Minibinder variants against a Weeksellaceae glutathione S-transferase

The target is glutathione S-transferase from Weeksellaceae.

Target sequence: MKPDIVFNKDFDAATVFVMAIYQNKPALVWDYFTKAELLDQWWAPKPWRCETSNLDFREGGKWNYAMVGPDNERHRAGVIYEEINAPRSISWIDFFADENGNPTSEIPSVNWLIGFTGVEEGTKLTINIHFNSENDMKTILEMGFEEGFKMALNQLAEIINGKNRP

Starting binder: PSFAFVYLYLNGPENLQQLADRGMDDATADRMFELHRRVVEGFLTNYTAIDKADLLELLEIVRKYKQ

Co-folded model of the target and the binder:
Amino acid sequence: MKPDIVFNKDFDAATVFVMAIYQNKPALVWDYFTKAELLDQWWAPKPWRCETSNLDFREGGKWNYAMVGPDNERHRAGVIYEEINAPRSISWIDFFADENGNPTSEIPSVNWLIGFTGVEEGTKLTINIHFNSENDMKTILEMGFEEGFKMALNQLAEIINGKNRP
Amino acid sequence: PSFAFVYLYLNGPENLQQLADRGMDDATADRMFELHRRVVEGFLTNYTAIDKADLLELLEIVRKYKQ
């Protein structure tokens, strides 16, 4: 069952607000955002897969991964964790990465704030995304960010369907 | 950002063909597919030399025909 995904864009503030309700306990949804073996199951839109090389879950730590295509094409990326208020919220800065896992200077970074709120139906996932500028936001959205991220969020729902129901 | 790239790669050829079928002339269609190929190649090779002008031109063509 696919969740109803809210994806609200505010170009003046250069922000996106995402909200979805998962019919699972918050601890489960938290694990699927914080553990490498679980993130690898859903983060990349199929038929691509996510391969984590390193996940150091602490403020200032990094999650380094690649999205790997069906012909073994590799797109390296990562995040740097900023604030972690377990089990309620995580903020990070994402980036595209070079072959050594270091951020590249050519692609804009984006700030994410991810919240996990227990509700009667399960877990309300909220994501506030802040872009460096309205122009960066328009470029990333026009590339298909909304469509790609919704694919991933739906995959998460399919994978955890029936697990740790509220 | 990574989701945008994967979406562009996954849905590019089929979606772009559907756009081309909406009355796009052959020269514009050829340019669109060439731009898509160059942008994808830049992302796949971890190049920092992705030509932003190529990306923006591709997106402008897509926007015009994505009615």

All structures and changes in binding here are predictions, not measurements.

1. Once P1M is introduced, the binder is predicted to bind more tightly. Its Pro1 sits against the target's Asp94, Phe96, Val110 and Ile140. Met1 keeps these neighbours and adds a backbone hydrogen bond to Asp94, and its flexible side chain probably suits this mostly nonpolar pocket. Binder helix 3 gains contacts with target Asp136 and Thr139, while binder Phe3 loses target Trp112. This variant becomes the baseline.

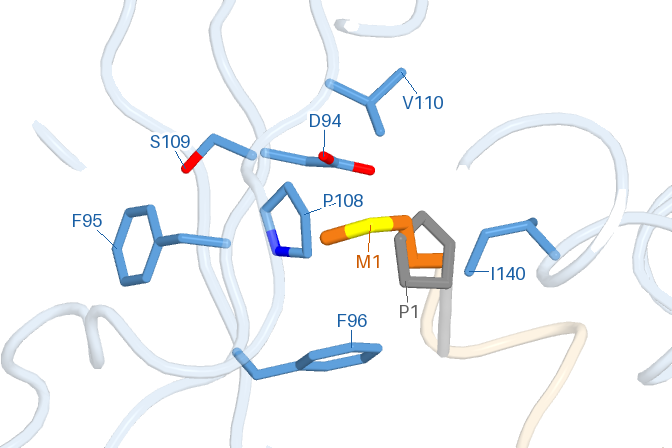
P1M is shown with the old side chain gray, the new one orange, and target residues including Asp94, Phe96, Val110 and Ile140 blue. Throughout, dashed lines are the polar contacts of just the one model drawn; the discussion ignores those that don't recur across predictions.

2. Owing to M1Q, the modelled complex weakens. The variant cannot be placed reliably, so its contacts are unknown. Glutamine is about as long as methionine, which suggests that the pocket around target Phe96, Val110 and Ile140 disfavors a polar amide. Met1 stays.

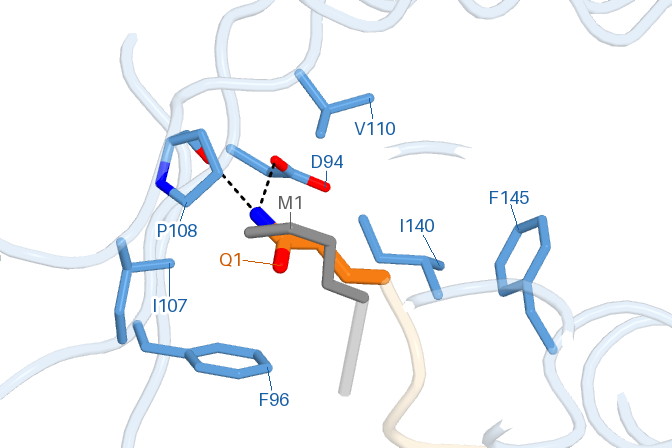
M1Q is shown near target Asp94, Phe96, Val110 and Ile140.

3. Against the baseline, L10D gives far better predicted binding. In binder helix 1, Leu10 rests on target Pro47 and Trp48. Asp10 gives up Pro47 but hydrogen-bonds to Trp48 while still lying against it, a plausible source of the gain. Binder Leu8 also reaches target Met143, and binder Phe43 gains packing and a backbone hydrogen bond with target His75. L10D joins the baseline.

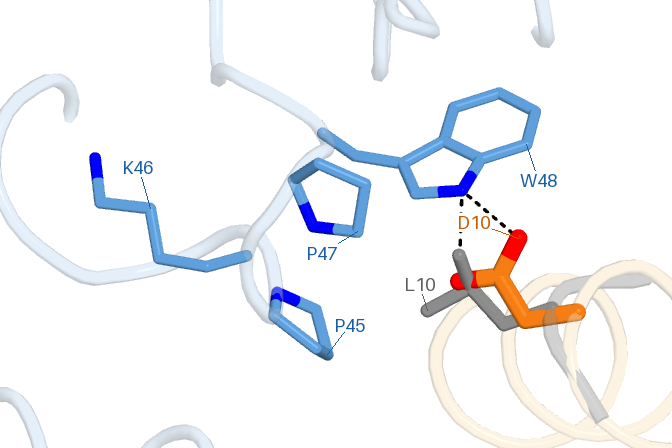
L10D is shown beside target Pro45, Lys46, Pro47 and Trp48.

4. With F5V+Y47F in place, the binder is expected to bind far worse. In helix 1, Phe5 touches target Trp48 and His75, whereas Val5 touches His75 and Phe96. Binder loop residue 47 has no lasting target contact as either tyrosine or phenylalanine. This variant cannot apportion the loss, and neither mutation is kept.

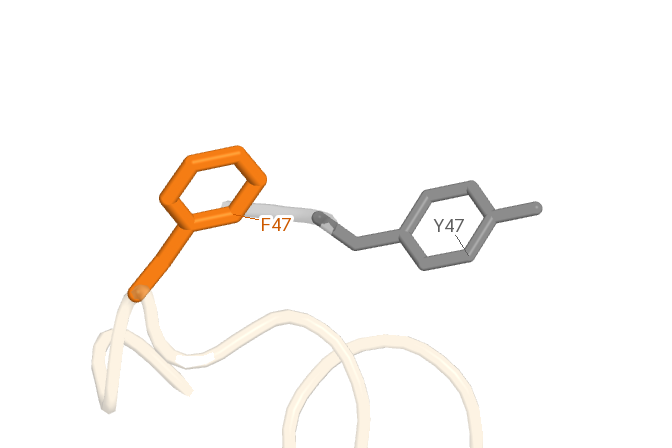
Y47F is shown with the old binder overlaid on the new pose and no target residue near enough to draw.

5. F5V alone is predicted to render the binder less potent than the baseline. Val5 again trades target Trp48 for Phe96, and binder Phe43 again loses its packing against target His75. Valine is probably too short to span Trp48 and His75 as the ring does. The drop is smaller than with F5V+Y47F, and Phe5 stays.

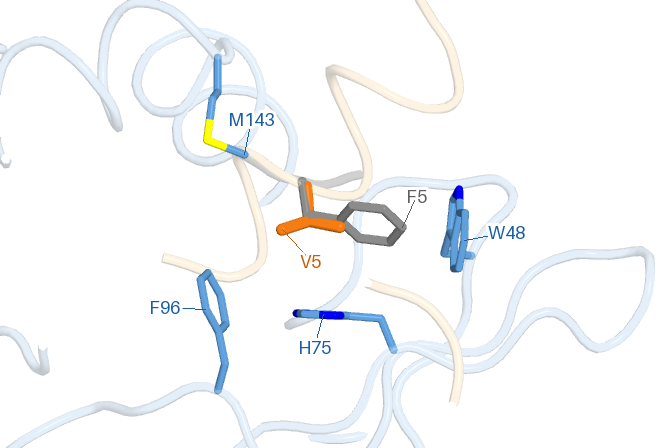
F5V is shown with target Trp48, His75, Phe96 and Met143.

6. Once L44M is introduced, predicted binding becomes far weaker. Leu44, in binder helix 2, nestles against target Trp48, Glu73, Arg74 and His75, but the variant yields no dependable arrangement. Both side chains are nonpolar, so leucine's branched shape may be what matters. The baseline stands.

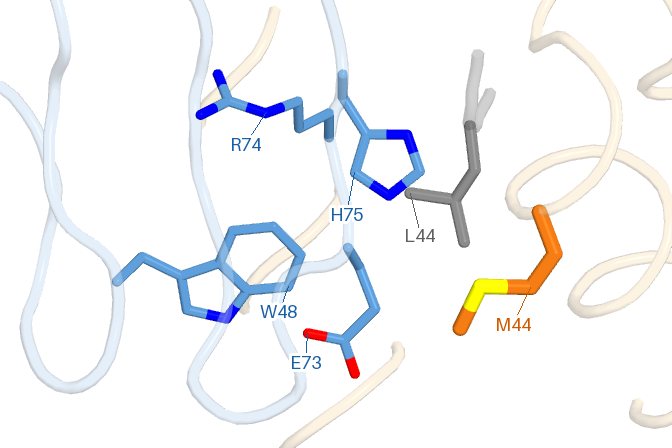
L44M is shown with target Trp48, Glu73, Arg74 and His75.

7. Owing to F5Q+I50W, the computed complex weakens sharply, and its geometry is uncertain. An amide replaces the ring that meets target Trp48 and His75, and a bulky indole replaces the helix 3 isoleucine that meets target Glu106. Either could be responsible, and both are dropped.

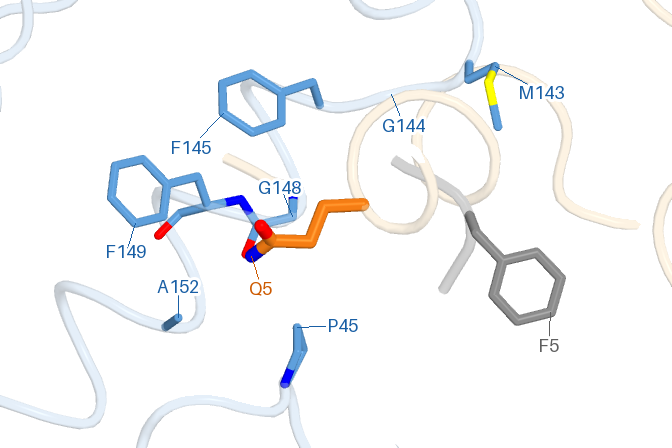
F5Q is shown with the variant overlaid on the earlier pose, near target Pro45, Met143, Phe145 and Phe149.

8. Compared with the baseline, Y47F gives about the same predicted binding. Neither ring holds a contact with the target from this loop, which may be why removing the hydroxyl matters little. The baseline keeps Tyr47.

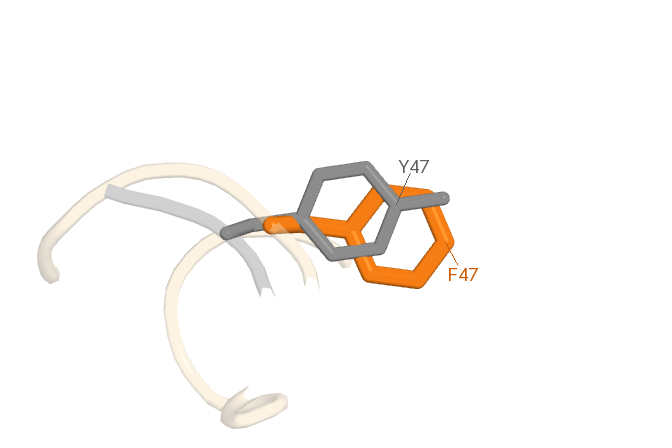
Y47F is shown with no target residue close enough to draw.

9. With F5I in place, the binder is expected to bind far worse. Ile5 keeps target His75 and picks up Phe96 and Met143, but leaves Trp48. Binder Met1, Val6 and Leu8 lose target Phe95, Pro45 and Met143, respectively. A new hydrogen bond from binder Ser2 to target Tyr65 apparently cannot compensate, and Phe5 stays.

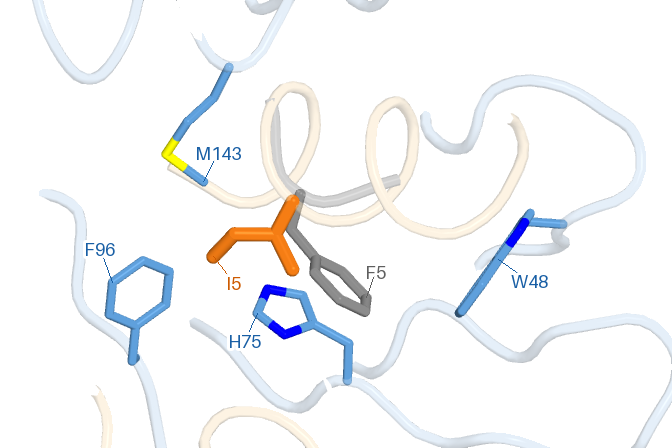
F5I is shown among target Trp48, His75, Phe96 and Met143.

10. L44E is predicted to leave the binder far less potent, and no trustworthy placement emerges. The mutation puts a carboxylate where leucine lies against target Trp48 and Glu73. Lost nonpolar packing and repulsion from Glu73 are plausible costs, despite the neighbouring target Arg74. Leu44 stays.

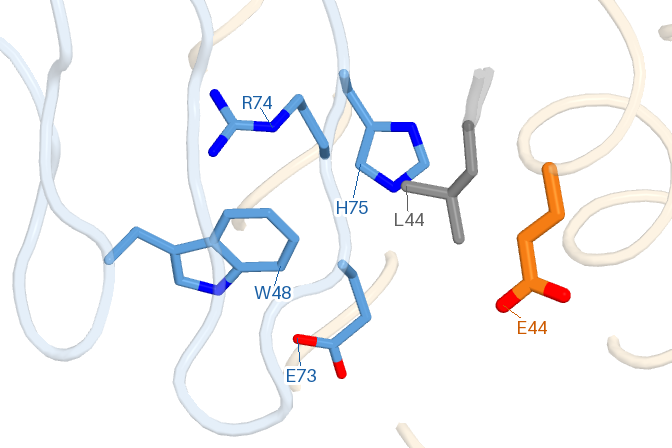
L44E is shown beside target Trp48, Glu73, Arg74 and His75.

11. Once F5L+L56E is introduced, modelled binding becomes far weaker, with no reliable structure to inspect. The pair removes the ring next to target Trp48 and His75 and adds a charge in helix 3, where Leu56 only grazes target Thr139. Neither is carried forward.

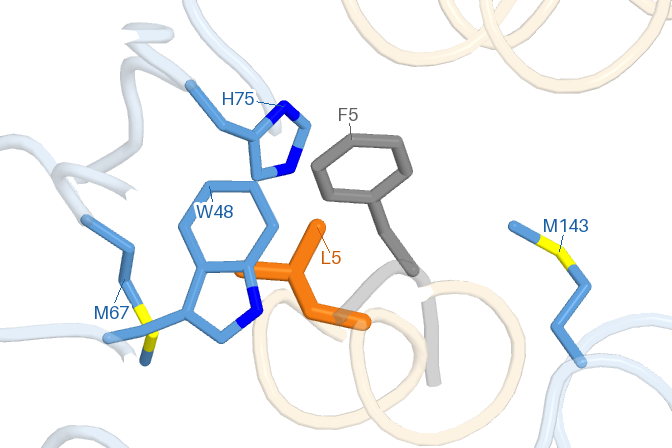
F5L is shown with target Trp48, Met67, His75 and Met143.

12. Owing to F5L alone, the predicted complex weakens greatly, so the previous loss does not require L56E. Leu5 leaves target Trp48 and His75 and touches only Met143. Binder Met1 also loses packing with target Asp94 and Phe95, as does binder Phe43 with target Ile107. Hydrophobicity alone seems insufficient at position 5, and the baseline stands.

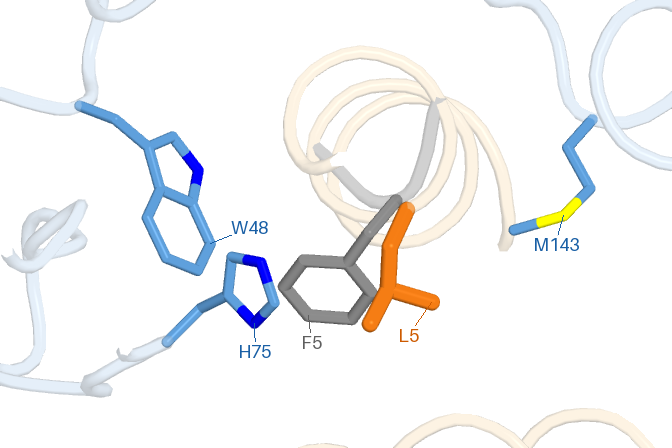
F5L is shown near target Trp48, His75 and Met143.

13. Against the baseline, L8V gives far worse predicted binding, and the binder's position is unresolved. Leu8 reaches from helix 1 to target Met143. Valine may fall short of that partner, and its beta branching may also destabilize the helix. Leu8 stays.

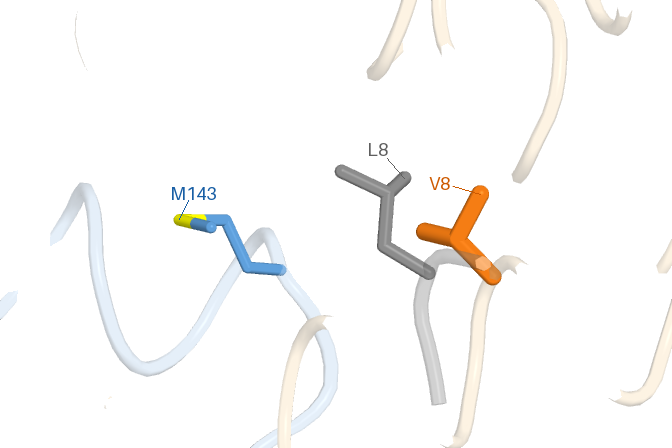
L8V is shown beside target Met143.

14. With F3H+F5L in place, the binder is expected to bind far worse, and it cannot be placed with confidence. Its Phe3 fills a pocket formed by target Trp43, Pro45, Met67, Phe145, Gly148, Phe149 and Ala152. Polar histidine may suit that lining poorly, but F5L is very costly alone, so the effect of F3H is unknown. Both are dropped.

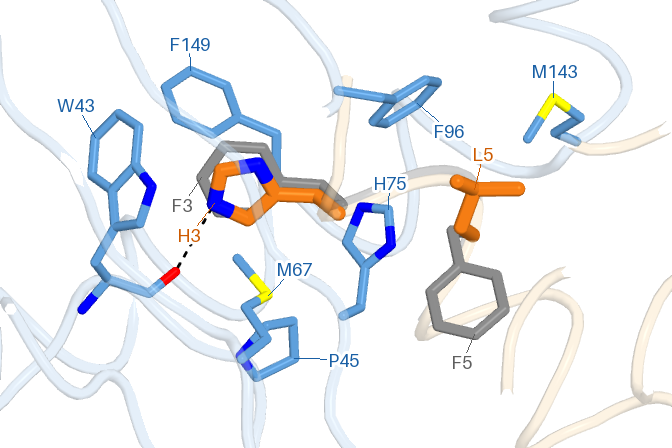
F3H+F5L is shown with target residues including Trp43, Met67, His75 and Phe149.

15. I50S is predicted to render the binder far less potent. Ile50 touches target Glu106, while Ser50 has no stable partner on the target. Binder Met1 loses target Phe95, although binder Tyr7 and Tyr47 gain target Gly148 and Ile107, respectively. These modest shifts do not explain so large a drop. The mutation is not kept.

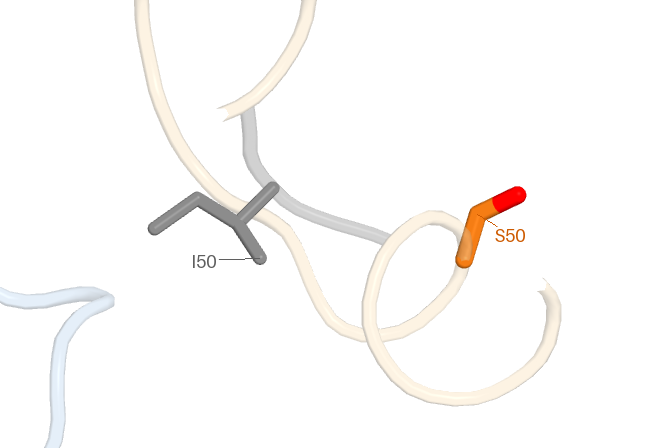
I50S is shown with the old binder overlaid on the new pose and no target residue within drawing range.

16. Once Y47F+I50A is introduced, predicted binding tightens, and this variant becomes the baseline. Phe47 lies against target Glu106 and Ile107, where Tyr47 had no lasting contact, and binder Met1 also reaches Ile107. Ala50 loses Glu106 just as Ser50 does, so that contact appears dispensable. Alanine may preserve helix 3 better than serine while letting the ring settle. Y47F alone is neutral and I50A is untested alone, so the credit belongs to the pair.

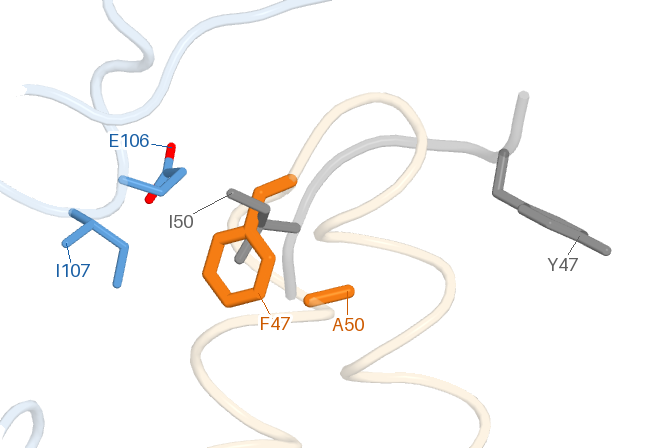
Y47F+I50A is shown beside target Glu106 and Ile107, with the old binder overlaid on the new pose.

17. Owing to F3L+N46R, the modelled complex weakens sharply and has no well-defined arrangement. Leucine may underfill the aromatic pocket that holds binder Phe3. Arginine may forfeit the hydrogen bond from binder loop residue Asn46 to the backbone of target Glu99. The effects cannot be separated, and neither mutation is kept.

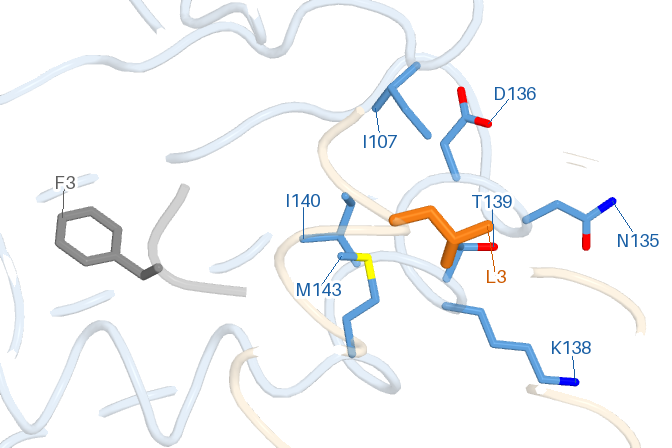
F3L is shown with the variant overlaid on the earlier pose, near target Ile107, Thr139, Ile140 and Met143.

The best design is variant 16, which carries P1M+L10D+Y47F+I50A. It is predicted to bind far better than the start, through a confidently modelled interface.

Final binder: MSFAFVYLYDNGPENLQQLADRGMDDATADRMFELHRRVVEGFLTNFTAADKADLLELLEIVRKYKQ

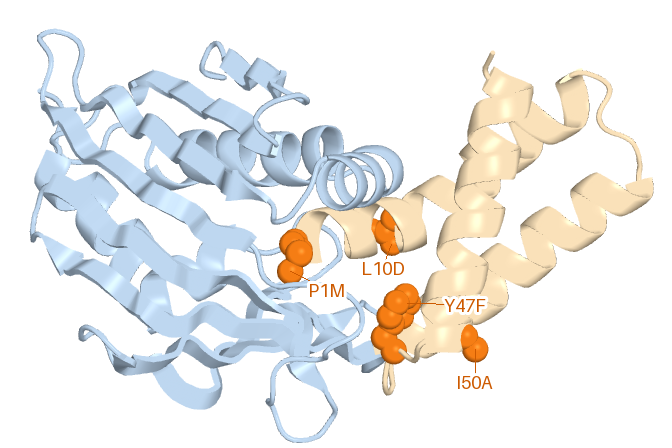
The final complex is shown with the target pale blue, the binder pale orange, and side chains that differ from the start as orange spheres.

The predictions favor an interface built around the binder's first ten residues. Position 1 prefers methionine to proline or glutamine, and position 10 prefers an aspartate that hydrogen-bonds to target Trp48. Position 5 favors phenylalanine across target Trp48 and His75, and position 8 favors leucine against target Met143. Binder Phe3 fills an aromatic pocket and looks worth keeping, although it is never mutated alone.

Further along the binder, the predictions favor Leu44 against target Glu73 and His75, and Phe47 paired with Ala50, which puts the ring on target Glu106 and Ile107. They argue against valine, isoleucine or leucine at 5, valine at 8, methionine or glutamate at 44, and serine at 50. At positions 5, 8 and 44, even swapping one nonpolar side chain for another costs predicted binding, so shape appears to matter as well as hydrophobicity.